The target is a DRTGG domain-containing protein; the sequence shown may be only one of its domains.

Target sequence: MRFPDISSCLECEEYHRGEAYESAVVEYVTAGDLMSEVLVFDKENLLLITALNSEQTLRTAHVVDALGVVLVNGKRPSDAMIKLASEMGISLLSTKKTLFDTCVALHYLISKAECGA

The starting binder is an antibody Fv, with the heavy chain marked H: and the light chain L:, each numbered sequentially.

Starting binder: VH: DVQLQESGPSLVKPSQTLSLTCSVTGDSLISTSKSWIRKFPGNRLEYMGYVRVDGGTYYNPSLKSRISITRDTSKNQYYLDLNSVTTEDTATYYCANIRGKYWGQGTLVTVSA VL: DIVLTQSPATLSVTPGNSVSLSCRASQSIDQFLHWYQQKSHESPRLLIKAATSRESGIPSRFSGSGSGTDFTLSINSVETEDFGMYFCQQAYDQNSTFGGGTKLEIK

Here is the predicted structure of the unmutated complex.
């Protein structure tokens, strides 16, 4: 799945678009707020879904070579977070959906090529 | 298995461009970001820069005017070009993934007249 | 640049004893520090990622601790295969940097 579809499906506010935002292919999704568990994750073309609204989230995403981060619960990243996302080339989005609803919506997008949950 | 392998000249003259290739097998340049690191005589390591899975690049500011990192995703290769080299650029050059799990064997490049 | 200072520069140890290697950052880098081993004529080998997380396949005698500015790599019961150079690397920002290394040598 690609970021424009993810953003539309989750009704995202977009705070930074990484380079090649429209062509990058997200192949794996991890969701959680404990960055120590994210740090051991060894998957490619990763999207991180989290409620952790902090610079730590982006530094973790950079270390695990993630393509992007979606903040849940309508959280608004700070200007420092947006600047860091821009410097690291990591797409930064926010959705009003809860963590669970975000995961469910993305599951339907993956399995049916539609967003309708 | 993932393998990275550096190739290129072992001797380069001052003022020339140092050009290296990293050939990647068992992994894809659109799946993981790739970097160049060098080790000087005396065991000092320097991070030179990287190319992201989306094709974006980062260069160490100390090298920014001289360095270029490019890739050919159809050949699964990425490249280092370092312009205007001096004897201070003599080092062992490594390609690696950005996570640091996989490294090439390294190639010694000597800059000498 | 974020400077990483490793100490000691050289550490002599008898196999079977335990050692601790220090890496100090010039500013807080949270947990974003990696540890590598490099033996003669080999490529660096990732041991510990993000200060404390041991990489797959690394023996359990290696452990990492610390956060902020002070980090430690511990080797419990050093084996003869452990001798070589050890480097820390910060991955806090894009301008990643390495420490100067610690040489672990016999006796």
């Amino acid at each position: 799945m690609r970021f424009p579809d993810i953003s539309s499906c989750l009704e995202c506010e977009e705070y930074h678009r990484g380079e090649a935002y429209e062509s990058a292919v997200v192949e794996y999704v991890t969701a959680g707020d404990l960055m120590s568990e994210v740090l051991v994750f060894d998957k490619e073309n990763l999207l991180l879904i989290t409620a952790l609204n902090s610079e730590q989230t982006l530094r973790t995403a950079h270390v695990v070579d993630a393509l992007g981060v979606v903040l849940v619960n309508g959280k608004r990243p700070s200007d420092a977070m947006i600047k860091l996302a821009s410097e690291m080339g990591i797409s930064l989005l926010s959705t009003k959906k809860t963590l669970f609803d975000t995961c469910v919506a993305l599951h339907y997008l993956i399995s049916k090529a539609e967003c309708g949950a | 298995d993932v393998q990275l392998q550096e190739s290129g000249p072992s001797l380069v003259k001052p003022s020339q461009t140092l050009s290296l290739t990293c050939s990647v097998t068992g992994d894809s340049l659109i799946s993981t970001s790739k970097s160049w690191i060098r080790k000087f005589p005396g065991n000092r390591l320097e991070y030179m820069g990287y190319v992201r899975v989306d094709g974006g690049t980062y260069y160490n500011p100390s090298l920014k005017s001289r360095i270029s990192i490019t890739r050919d995703t159809s050949k699964n290769q990425y490249y280092l070009d370092l312009n205007s080299v001096t004897t201070e650029d003599t080092a062992t050059y490594y390609c690696a993934n950005i996570r640091g799990k996989y490294w090439g064997q390294g190639t010694l490049v000597t800059v000498s007249a | 640049d974020i400077v990483l200072t490793q100490s000691p520069a050289t550490l002599s140890v008898t196999p079977g004893n335990s050692v601790s290697l220090s890496c100090r950052a010039s500013q807080s880098i949270d947990q974003f520090l990696h540890w590598y081993q490099q033996k003669s004529h080999e490529s660096p080998r990732l041991l510990i990622k993000a200060a404390t997380s041991r990489e797959s396949g690394i023996p359990s005698r290696f452990s990492g601790s610390g956060s902020g500015t002070d980090f430690t790599l511990s080797i419990n019961s050093v084996e003869t295969e452990d001798f070589g150079m050890y480097f820390c690397q910060q991955a806090y920002d894009q301008n990643s940097t390495f420490g100067g290394g610690t040489k672990l040598e016999i006796k």

The structures and binding changes below are a computational model's predictions, not laboratory observations.

## Candidate 1: H:S31N + H:V53K + H:R99K

Carrying H:S31N + H:V53K + H:R99K, the binder was predicted to form a stronger interaction with the target than the starting design, so it became the parent. H:Ser31 had packed against target Glu44; H:Asn31 hydrogen-bonded to target Asn45 instead. H:Val53 had only packed on target Leu67, whereas H:Lys53 kept that contact and added a salt bridge to target Asp65. H:Arg99 had paired with target Asp42; H:Lys99 paired with target Glu44. A new positive charge facing an acidic patch probably helped, but the three mutations were not separated.

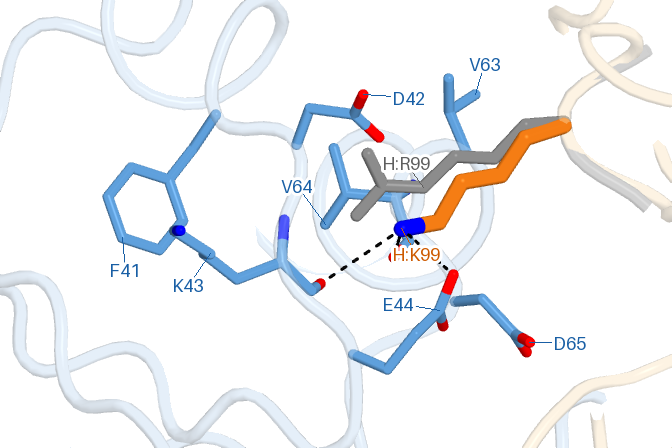
Close-up of H:R99K, with the old side chain in gray, the new one in orange and target residues, including Asp42, Glu44 and Val64, in blue. Here and below, any dashes link polar atoms that lie close in one sampled model; the text goes by what most predictions agree on, which may be fewer bonds.

## Candidate 2: H:T32S + H:I98F

Predicted binding after H:T32S + H:I98F was better than that of the parent, and both mutations were carried forward. H:Thr32 had packed on target Glu44, while the smaller H:Ser32 made only marginal contact there. H:Ile98 had packed on target Asp65; H:Phe98 covered target His62 as well. The larger aromatic surface is a plausible source of the gain, although the pair was tested only together.

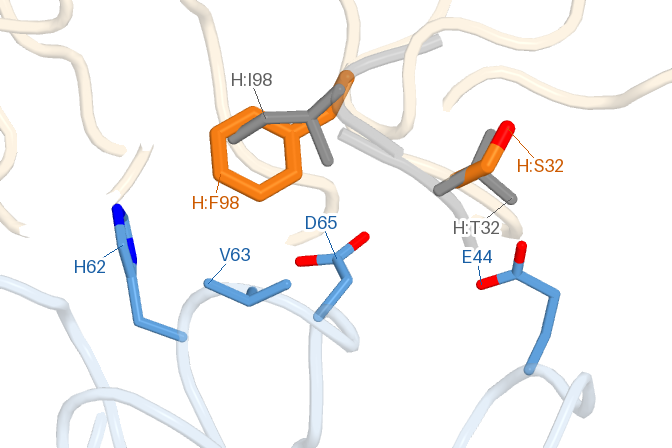
Close-up of H:I98F and H:T32S beside target Glu44, His62, Val63 and Asp65.

## Candidate 3: H:S32I

The effect of H:S32I on target engagement was predicted to be comparable to the parent, which was kept. H:Ser32 had hardly met the target, and H:Ile32 packed on target Glu44. At the same time, the neighboring H:Ser33 lost its backbone hydrogen bond to target Asp65. The added contact may simply have been offset by the lost one.

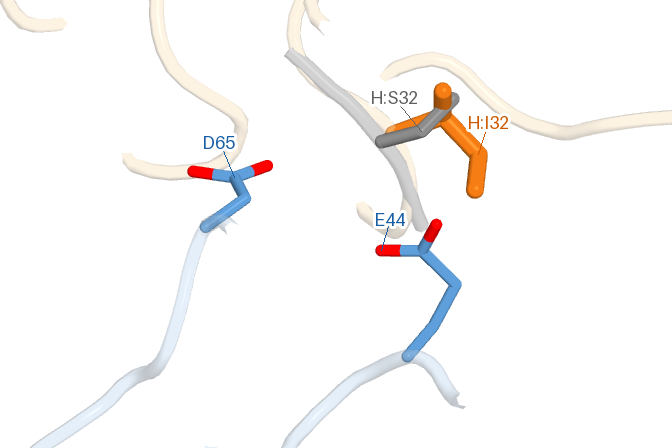
Close-up of H:S32I beside target Glu44 and Asp65.

## Candidate 4: L:F32Y

Relative to the parent, L:F32Y was predicted to leave complex formation unaffected, and the parent stayed in place. L:Phe32 packed on target Leu39, Arg59, Thr60 and Val63. L:Tyr32 preserved all of that and added hydrogen bonds to target Thr60 and to the backbone of target Gln56. The contacts do not show why these extra bonds brought no predicted gain.

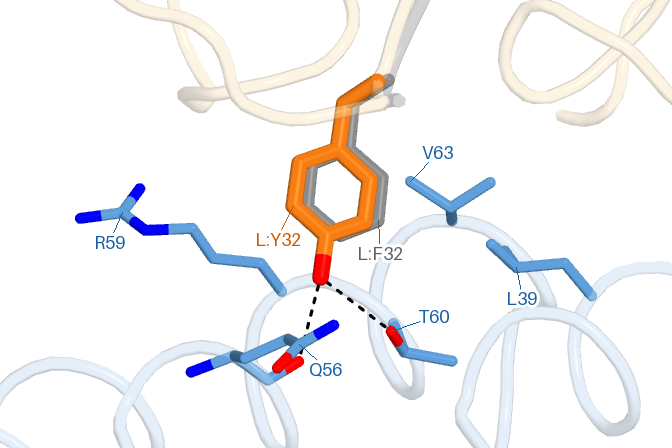
Close-up of L:F32Y beside target Leu39, Gln56, Arg59, Thr60 and Val63.

## Candidate 5: H:Y50W + H:G56N

Carrying H:Y50W + H:G56N, the binder was predicted to form a weaker interaction with the target than the parent did, and neither mutation was kept. H:Tyr50 had packed on target His62, but H:Trp50 only grazed target His62 and Met88. H:Asn56 did gain packing on target Glu19, where H:Gly56 had made slight contact. Nearby, H:Arg52 lost its packing on target Met88. The bulkier Trp may have fitted less well, though H:G56N could also have contributed.

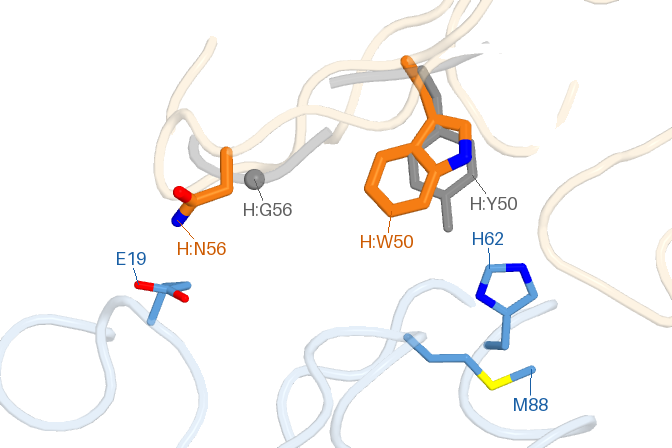
Close-up of H:Y50W and H:G56N beside target Glu19, His62 and Met88.

## Candidate 6: H:D54G

Binding after H:D54G was predicted to be better than that of the parent, and the mutation was carried forward. H:Asp54 had packed on target Glu19, placing two negative charges close together. H:Gly54 made only slight contact with target Glu19 and Ala20. Around it, H:Gly56 formed a backbone hydrogen bond to target Glu19, and H:Arg52 bonded to the backbone of target Glu87. H:Lys99 lost two hydrogen bonds to the target backbone. Relief of the charge repulsion is the likeliest reason for the gain.

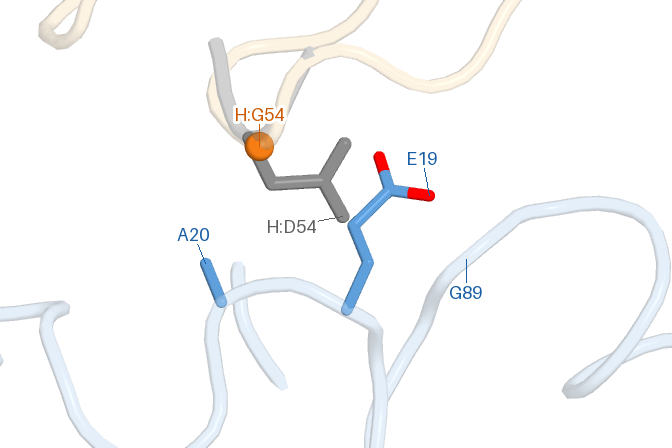
Close-up of H:D54G beside target Glu19, Ala20 and Gly89.

## Candidate 7: H:K53W + L:F32Y + L:Q94N

The effect of H:K53W + L:F32Y + L:Q94N on target engagement was predicted to be comparable to the parent, which did not change. H:Lys53 had formed salt bridges with target Glu44 and Asp65. H:Trp53 gave those up, packing on target Glu19, Leu67 and Gly89 and bonding to the backbone of Glu19. L:Tyr32 again gained polar contacts, while L:Asn94 exchanged packing on target Met88 for hydrogen bonds to target His62 and the backbone of Glu87. New contacts may have balanced the lost charge pairs.

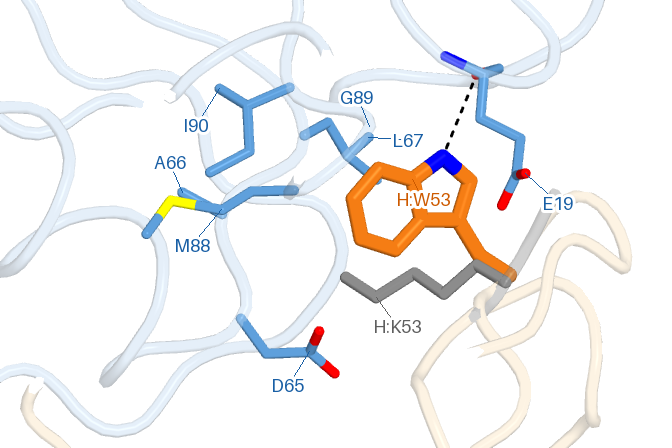
Close-up of H:K53W with surrounding target residues, including Glu19, Asp65, Leu67 and Gly89.

## Candidate 8: H:I30L + L:Y92L

Relative to the parent, H:I30L + L:Y92L was predicted to leave complex formation unaffected, so the parent was retained. H:Ile30 and H:Leu30 both made little contact with target Asn45. L:Tyr92 and L:Leu92 both packed on target Arg59 and formed a backbone hydrogen bond to it. Little changed in the contacts, in keeping with the flat prediction.

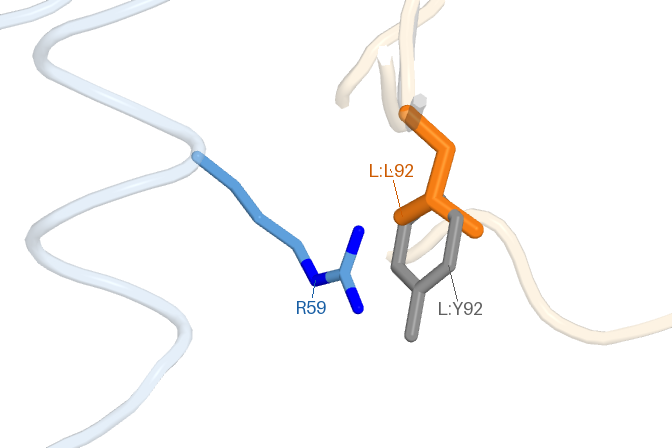
Close-up of L:Y92L beside target Arg59.

## Candidate 9: H:S32A + H:K53F + H:F98Y

Carrying H:S32A + H:K53F + H:F98Y, the binder was predicted to form a far weaker interaction with the target than the parent did, and it was set aside. H:Ala32 touched the target as lightly as H:Ser32 had. H:Phe53 packed on target Ala20, Asp65, Ala66 and Leu67 but lost the salt bridges of H:Lys53. H:Tyr98 kept the packing of H:Phe98 and added a hydrogen bond to target His62. Losing the positive charge may have contributed, yet H:K53W lost it too without a predicted penalty in its combination, so the size of this drop remains unexplained.

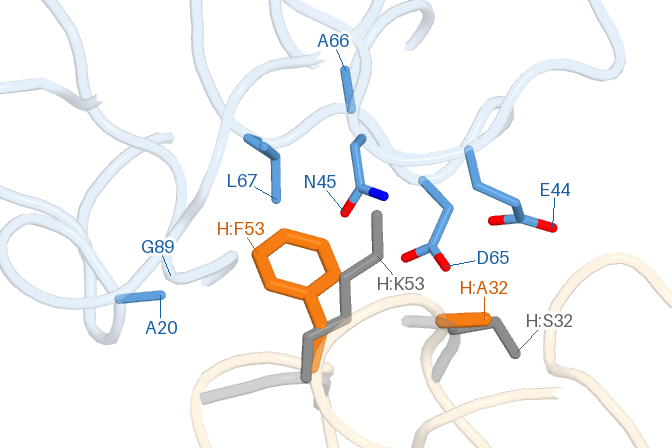
Close-up of H:K53F and H:S32A with surrounding target residues, including Ala20, Glu44, Asp65 and Leu67.

## Candidate 10: L:Y92E

Binding after L:Y92E was predicted to be on par with that of the parent, which remained the reference. L:Glu92 still packed on target Arg59 but lost the backbone hydrogen bond that L:Tyr92 had made. Next to it, the backbone of L:Asp93 bonded to target His62, and L:Gln94 packed on the same histidine. These neighboring contacts may have compensated.

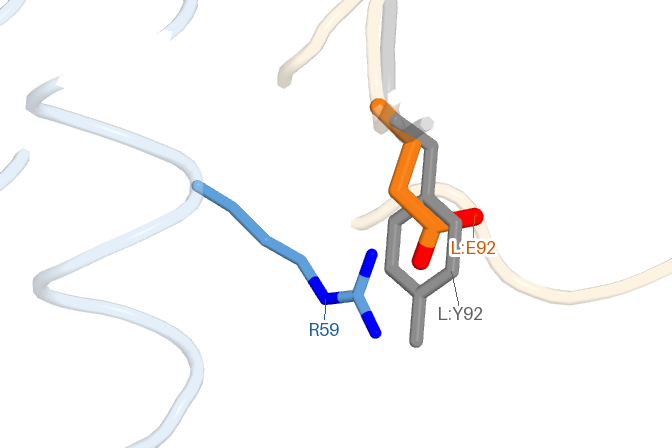
Close-up of L:Y92E beside target Arg59.

## Candidate 11: H:K53P + H:G56D + H:F98N

The effect of H:K53P + H:G56D + H:F98N on target engagement was predicted to be a large reduction relative to the parent, and none of the three was adopted. H:Pro53 packed on target Leu67 but had none of the charge pairing of H:Lys53. H:Asp56 replaced a backbone hydrogen bond to target Glu19 with packing against that acidic residue. H:Asn98 made no lasting contact, whereas H:Phe98 had packed on target His62 and Asp65. Loss of charge pairing and aromatic packing together could account for the drop, but their shares are unknown.

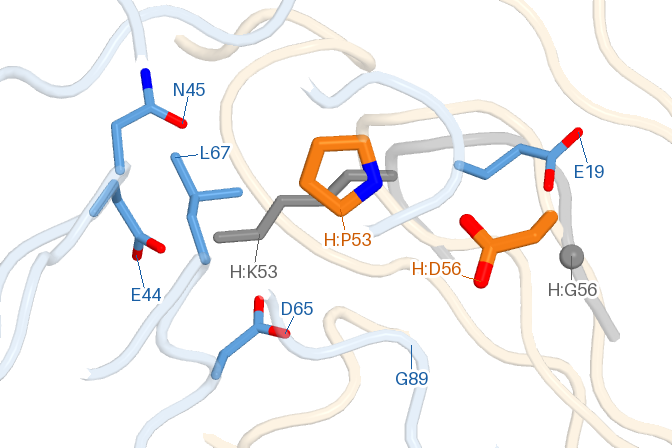
Close-up of H:K53P and H:G56D with surrounding target residues, including Glu19, Glu44, Asp65 and Leu67.

## Candidate 12: H:N31Y

Relative to the parent, H:N31Y was predicted to leave complex formation unaffected, and H:Asn31 was kept. H:Asn31 had hydrogen-bonded to target Asn45; H:Tyr31 packed on target Glu44 and Asn45 instead. H:Lys53 gained a hydrogen bond to target Asn45 but lost its packing on target Asp65. One kind of contact seems to have substituted for another.

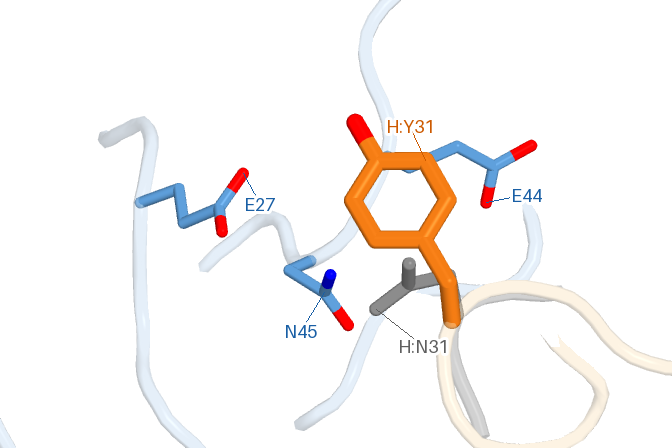
Close-up of H:N31Y beside target Glu27, Glu44 and Asn45.

## Candidate 13: L:D93E

Carrying L:D93E, the binder was predicted to form an interaction that matched the parent's, and the parent stood. Both L:Asp93 and L:Glu93 lay at the margin of target Arg59 and His62, with only slight contact. The mutation preserved the negative charge, so little change would be expected.

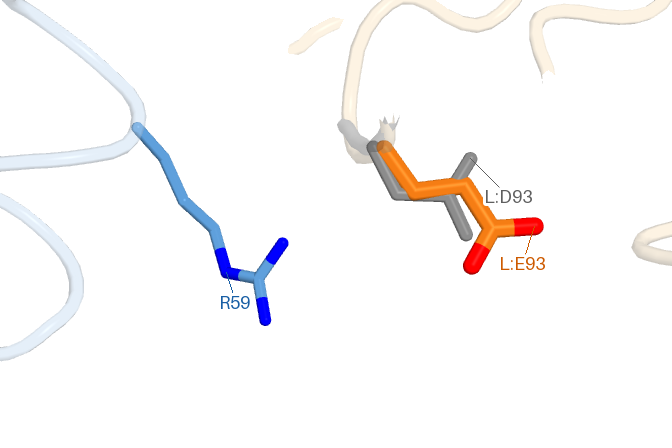
Close-up of L:D93E beside target Arg59.

## Candidate 14: L:K49F + L:A50W + L:Y92W

Binding after L:K49F + L:A50W + L:Y92W was predicted to be worse than that of the parent, and the mutations were dropped. L:Phe49 made as little contact as L:Lys49. L:Trp50 extended the packing of L:Ala50 from target Leu39 to Val63 and bonded to the backbone of Leu39. L:Trp92 kept the contacts of L:Tyr92 with target Arg59. L:Phe32 lost its packing on target Thr60, but that alone does not clearly explain the result.

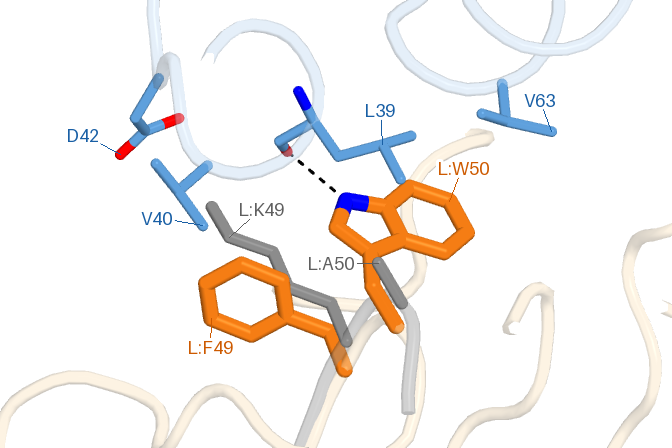
Close-up of L:A50W and L:K49F beside target Leu39, Val40, Asp42 and Val63.

## Candidate 15: L:D93N

The effect of L:D93N on target engagement was predicted to be comparable to the parent, which was left unchanged. L:Asn93, like L:Asp93, only skimmed target Arg59 and His62. Removing the negative charge had no predicted cost, perhaps because this side chain was scarcely engaged.

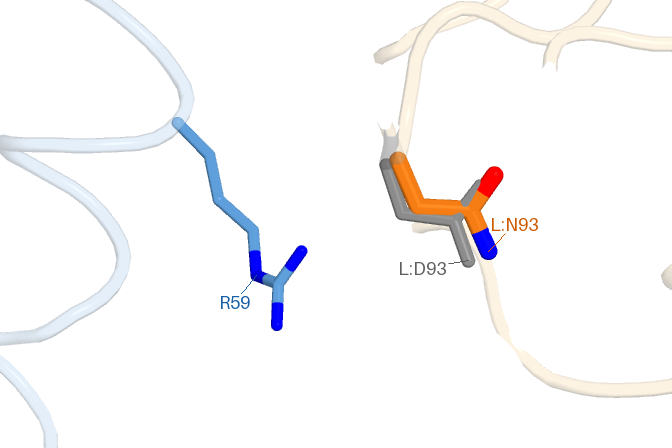
Close-up of L:D93N beside target Arg59.

## Candidate 16: H:S33K + H:K99Q + L:A50I

Relative to the parent, H:S33K + H:K99Q + L:A50I was predicted to strongly disfavor complex formation, and the parent was retained. H:Lys33 gained a salt bridge to target Asp65 and a hydrogen bond to target His62. H:Gln99, however, lost the salt bridge of H:Lys99 to target Glu44, and H:Lys53 lost its own pairing with that residue. L:Ile50 added packing on target Val63. Weaker charge pairing at target Glu44 may have mattered, although the three mutations cannot be separated.

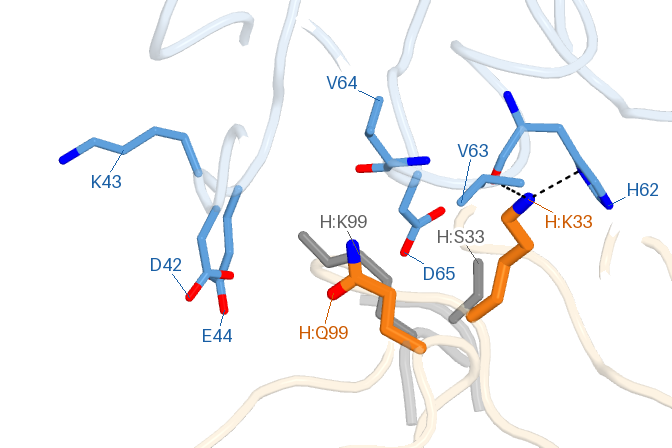
Close-up of H:K99Q and H:S33K with surrounding target residues, including Glu44, His62, Val64 and Asp65.

## Candidate 17: H:F98N + L:Y92W + L:D93F

Carrying H:F98N + L:Y92W + L:D93F, the binder was predicted to form a weaker interaction with the target than the parent did, and it was not adopted. H:Asn98 again lost the packing of H:Phe98 on target His62 and Asp65. L:Trp92 preserved the contacts of L:Tyr92, and L:Phe93 newly packed on target Arg59. The missing aromatic contact at H:98 is a reasonable suspect, but the combination leaves this unproven.

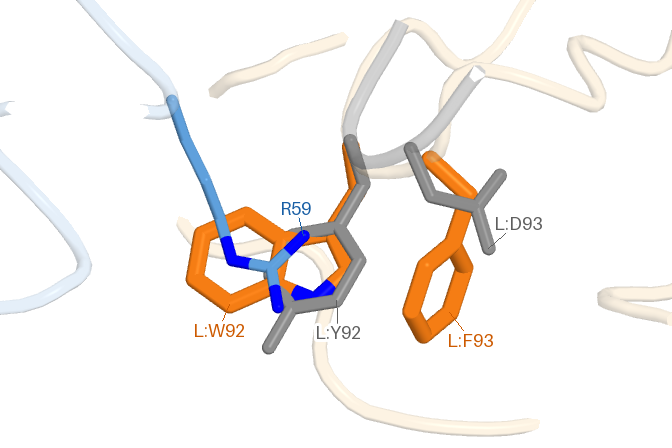
Close-up of L:Y92W and L:D93F beside target Arg59.

## The final design

The overall best was candidate 6, which carried H:S31N + H:T32S + H:V53K + H:D54G + H:I98F + H:R99K. Its binding was predicted to be far better than that of the starting design.

Final binder: VH: DVQLQESGPSLVKPSQTLSLTCSVTGDSLINSSKSWIRKFPGNRLEYMGYVRKGGGTYYNPSLKSRISITRDTSKNQYYLDLNSVTTEDTATYYCANFKGKYWGQGTLVTVSA VL: DIVLTQSPATLSVTPGNSVSLSCRASQSIDQFLHWYQQKSHESPRLLIKAATSRESGIPSRFSGSGSGTDFTLSINSVETEDFGMYFCQQAYDQNSTFGGGTKLEIK

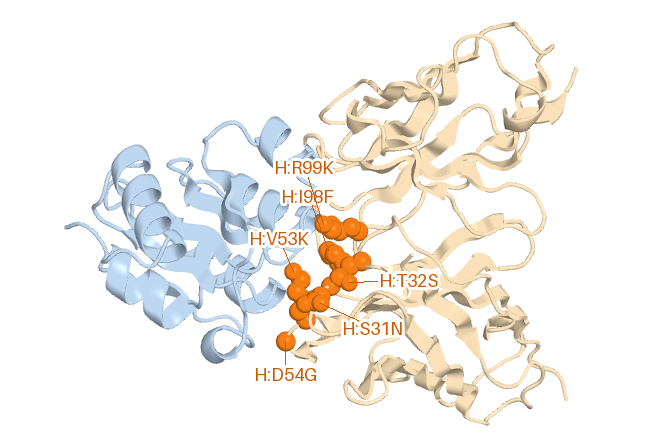
The whole final complex, with the target in pale blue, the binder in pale orange and the side chains that differ from the start as orange spheres.

## What this target wants from a binder

The predictions favor positive charge facing the target's acidic residues. In the final model, H:Lys53 paired with target Glu44 and Asp65, H:Lys99 with Glu44, and H:Arg52 with Glu19. Lys at H:53 was not strictly required, since Trp held its own in one combination, but Phe and Pro appeared in much weaker ones. The clearest single lesson is to avoid an acidic side chain at H:54, near target Glu19; Gly was predicted to be better.

At H:98, a large aromatic residue that packs on target His62 is favored. Asn lost that contact in two weaker combinations, and Tyr remains unresolved. H:Tyr50 also packed on His62, and Trp there is a doubtful replacement. H:Ser33, a small polar residue bonded to target Asp65, is best left alone until Lys is tested by itself.

On the light chain, an aromatic residue at L:32 suits the patch formed by target Leu39, Arg59, Thr60 and Val63, with Phe and Tyr predicted to be equivalent. Position L:92 tolerated Leu and Glu, and L:93 tolerated Glu and Asn, so neither looks demanding. Larger residues at L:50 gained contacts, but only within weaker combinations. H:31 and H:32 also accepted varied side chains. Throughout, extra contacts alone did not guarantee a better prediction.